# Substitutions in an antibody Fv against a BlaI/MecI/CopY family regulator

The starting design is an antibody Fv with no reliably predicted placement on its target, a BlaI/MecI/CopY family transcriptional regulator from Bacillota. All structures and outcomes are computed rather than measured, with each effect judged by comparing predicted interfaces.

Target: MGDAKLGLVETHFAEIIWAHEPIGSRELAEICSRELNWKRPTTYNVLRKLCEKGIFQNVKGVVSSVLSREEYYGMQGEEFVEEAFRGSLPAFIAAFTSRKQLSDKEIAEIMNIINGEKG

Starting design: VH: QITLKESGPTLVKPTQTLTLTCTVSGFSLTSNEVNWIRQPPGKALEWLGVIFSSGFKSYNAAFMSRLTITKDNSKNQVVLTMNNMDPVDTATYYCARADEEGEMDVFGYWGQGTLVTVSS VL: DIQMTQSPSSLSASVGDRVTITCKASQDIDKYLAWYQQKPGKAPKLLIYDASKRHTGVPDRFSGSGYGTDFTFTISSLQPEDIATYFCQQDVLRGLTFGQGTKLEIK

Computed backbone of the complex, before any changes:
């Protein structure tokens, strides 16, 4: 999963899949032809690559995610915290809040999430 | 047994709207797409557009300003509507199901076709 | 926007002859080319996909080859029932386009 990171172009493609899944690979290729100006072989090759990375799957021509959009970006956030903050979520939060002021609603929502996690 | 059959008027006057219905059997429109393809007399086939199982549509750019494809899954019907018909639109109109074979889309199942003549 | 040009536009051959038809794409379509047979008054019938693979039930005398822009369709030994028009097809970019067709007749 550490090698599941998507480049910019791959991210645009992944967002299309997450927005339309479950989707036939032929329909996906048509959407990508219109939105990304991709030739069908390009779409199929990139899809195959992302399936090999374990992000998506293609089962009898039906494309769906193995990693949800939320799971993917959560994993990217986890890797960032590990690399930049030695895995310390409190250190990341401290740095983030020193730059961005949280509203009272945001604080309450974050506290509810944290209390649910301790459960 | 998979079948497709086109039905509708065989004569249309210039400027009128053509409406054709494709009735399908042996497969479901909730899991398969239907394409419209026409062939002017003595000329090459022209792909007009597709409606996917999801309801997403894609049209040939040359026709998209006057072309609409809709469907009713429960009636097994796909409907082609083409506005502002002209004598150059005289053709045999087919509906066809595309399937993936290998790494491309091919048309393995076709209707018998219906000749539409545009004439005053 | 990919144009498919077939040659010849028509040809006449004897039973047992080897027949070759070509299809040229205006831009690279990799292997993504199909061949169809259309008899008068009938819908097309799929013969070849992915440039060279026979569709189920298609006799071995029908074959295809090519890659990129230049494709060839061959009937190794022409039979009387092979009288038809033959079309190539691509579906690489923005809809599908068909070749103009090659009308095949028996001498």

Numbering is sequential along each chain. Antibody residues are labelled heavy or light.

## Light V92F

Light V92F, in CDR-L3, is less likely to bind than the start, by the model. Neither design is placed reliably, so no contact explains the cost of the larger, aromatic side chain.

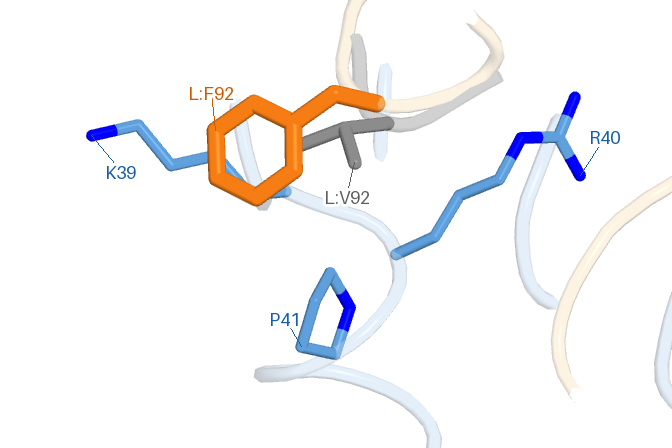
Light V92F beside target K39, R40 and P41, with the old side chain gray, the new one orange and target residues blue. Here and below, any dashes link polar atoms that lie close in one sampled model; some don't hold up in repeat predictions, and the text doesn't count them.

## Heavy F52R + light D91Q

Heavy F52R + light D91Q leaves the predicted likelihood of binding about the same, and the start remains the running best. This candidate does settle on the target: heavy R52 in CDR-H2 hydrogen-bonds to the backbone of target S33, while light Q91 in CDR-L3 finds no consistent partner.

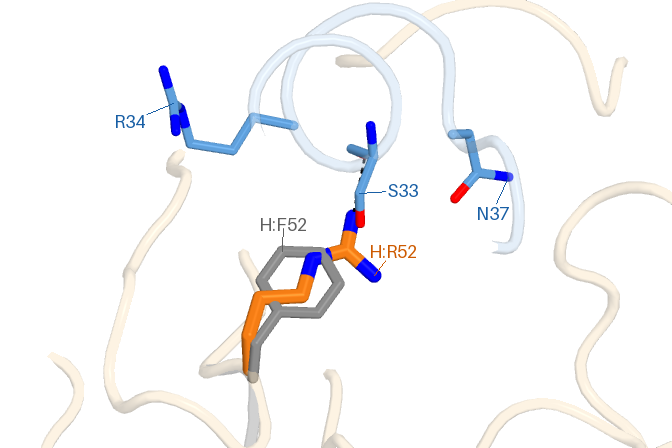
Heavy F52R near target S33, R34 and N37, with the old binder overlaid on the new pose.

## Heavy F52L + heavy F56I

The model rates heavy F52L + heavy F56I less likely to bind. Two CDR-H2 rings give way to smaller aliphatic side chains, but the placement stays uncertain and their effects cannot be separated.

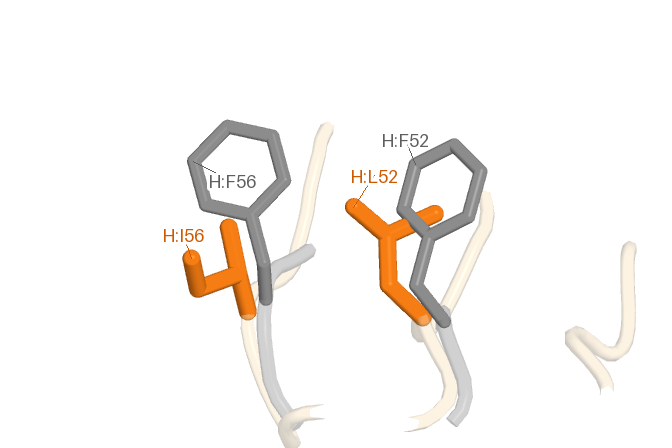
Heavy F52L + heavy F56I, with the old binder overlaid on the new pose.

## Heavy F56Y + light V92A

With heavy F56Y + light V92A, binding is predicted to be less likely. The pair adds a hydroxyl in CDR-H2 and shortens a side chain in CDR-L3, with no dependable structure to show which matters.

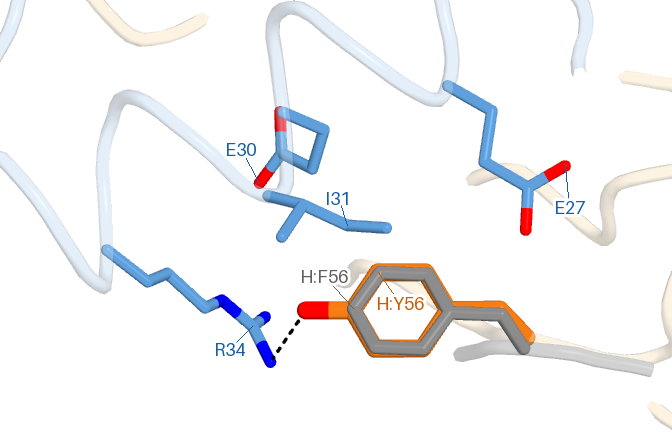
Heavy F56Y beside target E27, E30, I31 and R34.

## Heavy S58R

Heavy S58R lowers the modelled likelihood of binding. A long, positive side chain replaces a small, polar one in CDR-H2, but the complex is too uncertain to supply a reason.

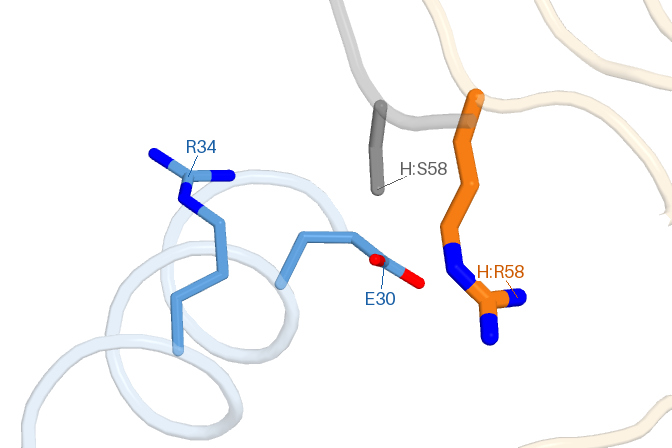
Heavy S58R beside target E30 and R34.

## Heavy F56Y

Heavy F56Y alone is more likely to bind, by the model, and becomes the running best. The previously unsettled Fv now rests heavy Y56 against target E27 and I31. A ring with a polar tip plausibly suits this partly charged, partly hydrophobic helix. The result also points to light V92A as the liability in the earlier pair.

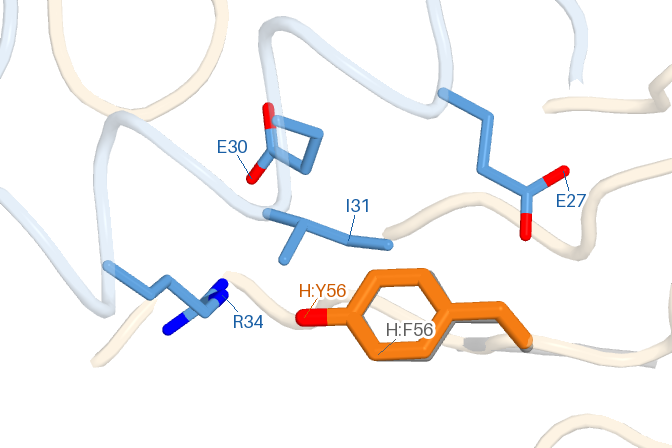
Heavy F56Y with target E27, E30, I31 and R34.

## Heavy G102S

Adding heavy G102S makes predicted binding far more likely, and the substitution is carried forward. The CDR-H3 glycine has no lasting target contact, whereas serine forms a backbone hydrogen bond with target R26. Neighbouring heavy E103 gains backbone hydrogen bonds with target R40 and Y44 and lies against the latter. Heavy D105 gives up its packing against target R26 and R40 and its salt bridge to R40. Serine, being less flexible than glycine, may favor a better-fitting loop shape.

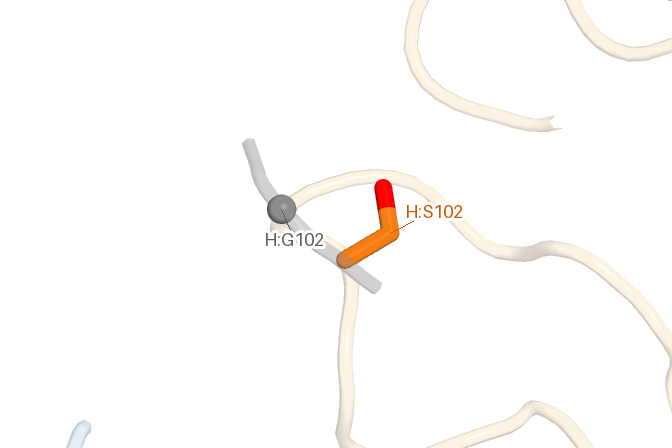
Heavy G102S, with the old binder overlaid on the new pose.

## Heavy F52R

Against the new running best, heavy F52R is less likely to bind in the model. Phenylalanine lies across target R26, E27 and E30. Arginine still touches the first two and forms a salt bridge with E30, but brings its positive charge close to target R26. That repulsion may outweigh the new pairing.

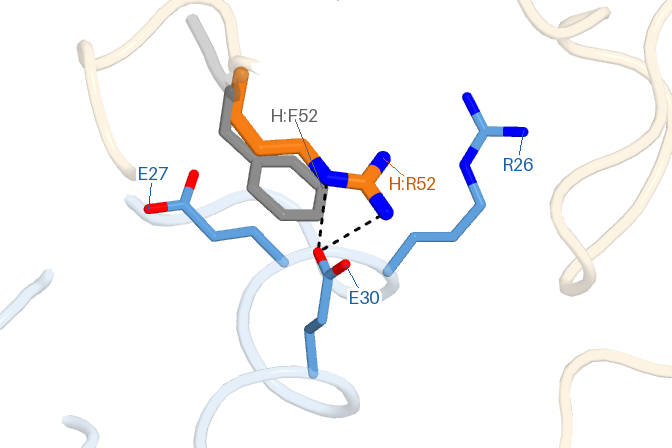
Heavy F52R beside target R26, E27 and E30.

## Heavy S54T + heavy Y56H

The computed likelihood of binding falls with heavy S54T + heavy Y56H. In CDR-H2, threonine keeps serine's hydrogen bond to target E27 and adds packing there, while histidine retains tyrosine's contacts with target E27 and I31. Elsewhere, heavy F52 leaves target R26 and heavy D105 regains its salt bridge to target R40. These mixed changes do not clearly explain the decline.

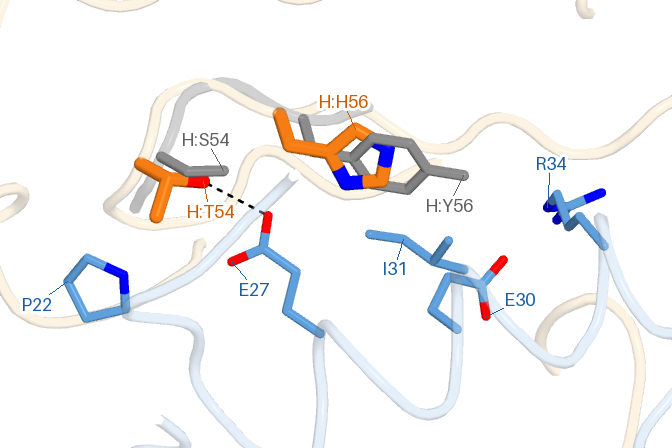
Heavy S54T + heavy Y56H near target P22, E27, E30, I31 and R34.

## Heavy Y56V + light G95K

Heavy Y56V + light G95K is far less likely to bind, by the model. Valine only grazes target E27, where tyrosine covers E27 and I31. In CDR-L3, glycine brushes target E30 and R34, but lysine holds no stable contact. Backbone hydrogen bonds between heavy E103 and target R40, and between light D28 and target K39, also disappear. New salt bridges, including light R94 to target E30, apparently fail to compensate. Neither substitution can be blamed alone.

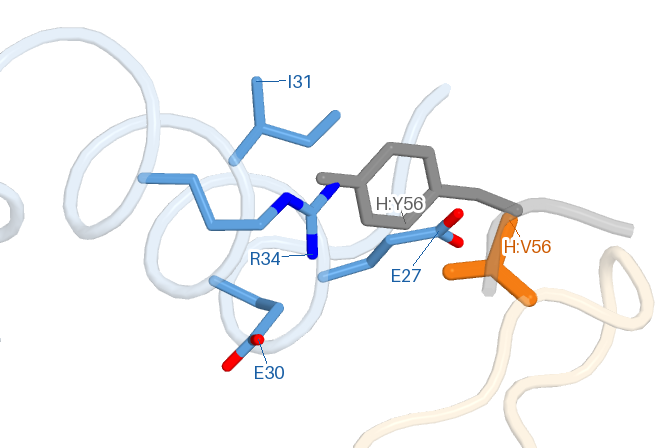
Heavy Y56V beside target E27, E30, I31 and R34.

## Heavy F52N

The model finds heavy F52N far less likely to bind. Without the ring spanning target R26, E27 and E30, the Fv has no well-defined placement. Asparagine is probably too small and polar to replace that broad surface.

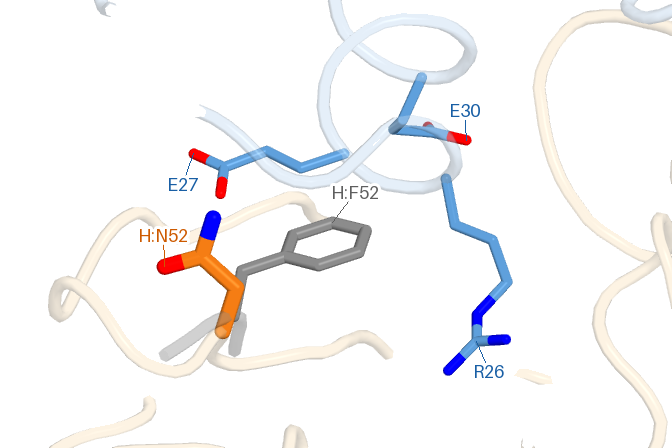
Heavy F52N near target R26, E27 and E30, with the candidate overlaid on the earlier pose.

## Light V92A

Predicted binding becomes far less likely with light V92A. Valine rests against target K39 and shares a main-chain hydrogen bond with target R40, while alanine merely skims R40. Light Y32 also loses its packing against target R40, and heavy S102 its bond to target R26. Valine's bulk may therefore help seat the wider interface.

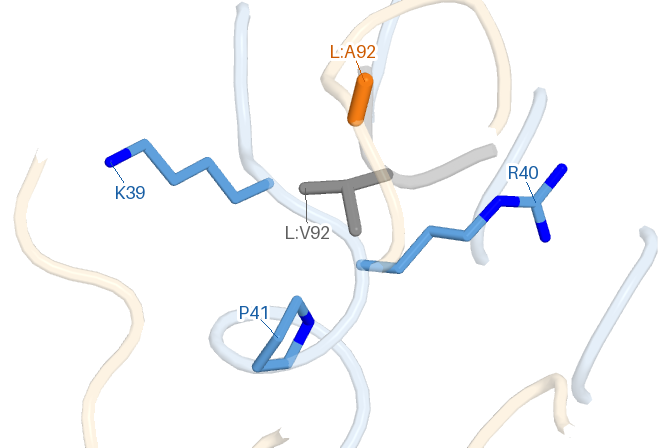
Light V92A beside target K39, R40 and P41.

## Heavy S58L + light L93M

Heavy S58L + light L93M sharply reduces the modelled likelihood of binding. In the running best, heavy S58 hydrogen-bonds to target E30 and R34, and light L93 in CDR-L3 sits against target N37 and K39. The candidate cannot be placed reliably. Leucine lacks serine's hydroxyl, a plausible cause, although the methionine could also contribute.

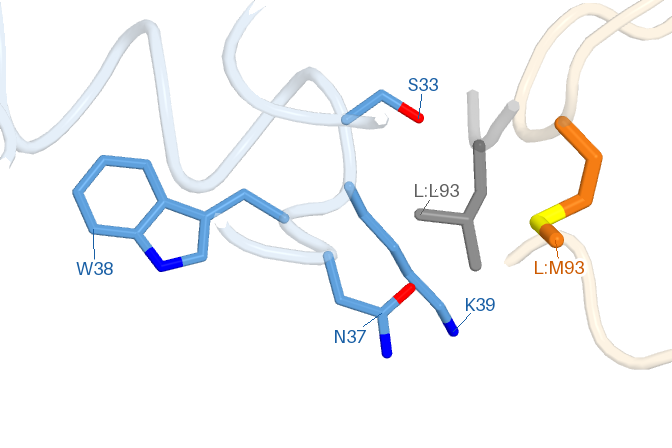
Light L93M beside target S33, N37, W38 and K39.

## Heavy E33S

Heavy E33S is about as likely to bind as the running best, by the model, and is not kept. The CDR-H1 glutamate forms a salt bridge with target R26, whereas serine has no regular partner. Heavy F52 and Y56 lose some packing, and heavy D105 gains a salt bridge to target R40. The glutamate may be dispensable because heavy D105 also pairs with target R26.

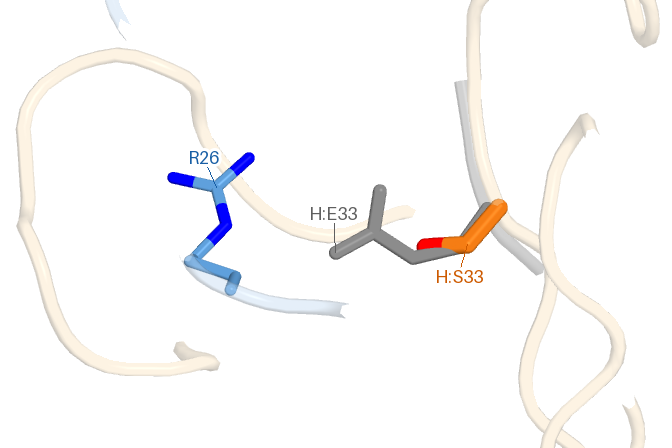
Heavy E33S beside target R26.

## Heavy D105E + light R94P

Heavy D105E + light R94P is more likely to bind in the model, and both substitutions join the running best. In CDR-H3, glutamate preserves aspartate's salt bridge to target R26 and adds packing against it. In CDR-L3, proline gives up arginine's hydrogen bonds with target S33 and N37 and only brushes S33 and K39. Meanwhile, light L93 gains contact with target A29 and E30, and heavy Y56 with E30, although light Q27 and D28 let go of target K39. The longer acid, a stiffer loop, or both may account for the gain.

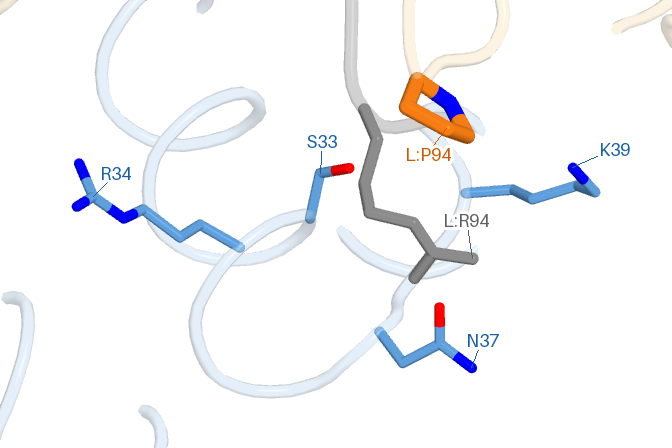
Light R94P beside target S33, R34, N37 and K39.

## Heavy S58R on the running best

In this background, heavy S58R again makes predicted binding less likely. Serine's hydrogen bond to target E30 becomes a salt bridge with added packing, but the arginine approaches the like-charged target R40. Heavy Y56 loses contact with target E27 and I31, and heavy E105 loses its packing against target R26. Repulsion and crowding are both plausible causes.

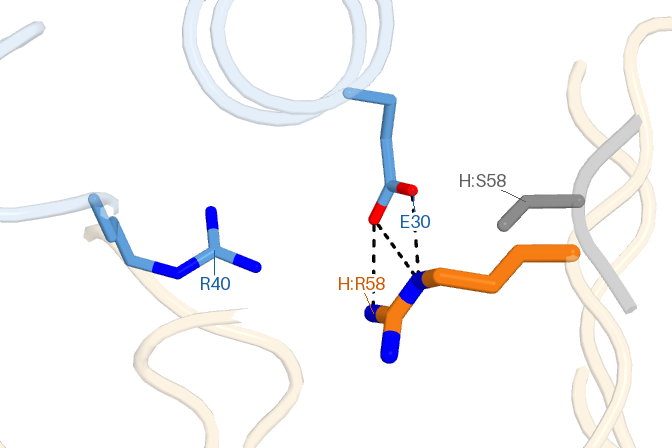
Heavy S58R beside target E30 and R40.

## Heavy F56Y + heavy G102S + heavy D105E + light R94P

The overall best design carries these four substitutions. By the model, it is far more likely to bind than the start, and its interface is predicted with confidence.

Final design: VH: QITLKESGPTLVKPTQTLTLTCTVSGFSLTSNEVNWIRQPPGKALEWLGVIFSSGYKSYNAAFMSRLTITKDNSKNQVVLTMNNMDPVDTATYYCARADEESEMEVFGYWGQGTLVTVSS VL: DIQMTQSPSSLSASVGDRVTITCKASQDIDKYLAWYQQKPGKAPKLLIYDASKRHTGVPDRFSGSGYGTDFTFTISSLQPEDIATYFCQQDVLPGLTFGQGTKLEIK

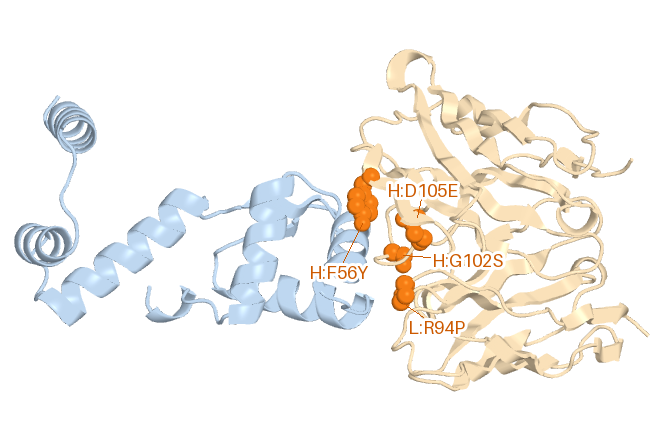
The final complex, with the target pale blue, the binder pale orange and side chains that differ from the start as orange spheres.

## What the target wants from a binder

Along the target helix bearing R26, E27, E30 and I31, the predictions favor phenylalanine at heavy 52 and tyrosine at heavy 56, with small hydrogen-bonding serines at heavy 54 and 58. In CDR-H3, they favor serine over glycine at heavy 102 and an acid at heavy 105, both facing target R26, while heavy E103 makes backbone hydrogen bonds with target R40 and Y44.

Around target K39, R40 and P41, the modelled interface rests on an aromatic light Y32, an acidic light D91 and the medium-sized hydrophobic light V92 and L93. Proline at light 94 and glutamate at heavy 105 are supported only as a pair.

The predictions disfavor arginine at heavy 52 or 58, where reaching target E30 also means approaching a target arginine. They likewise argue against giving up the CDR-H2 rings, or replacing light V92 with either the smaller alanine or the bulkier phenylalanine.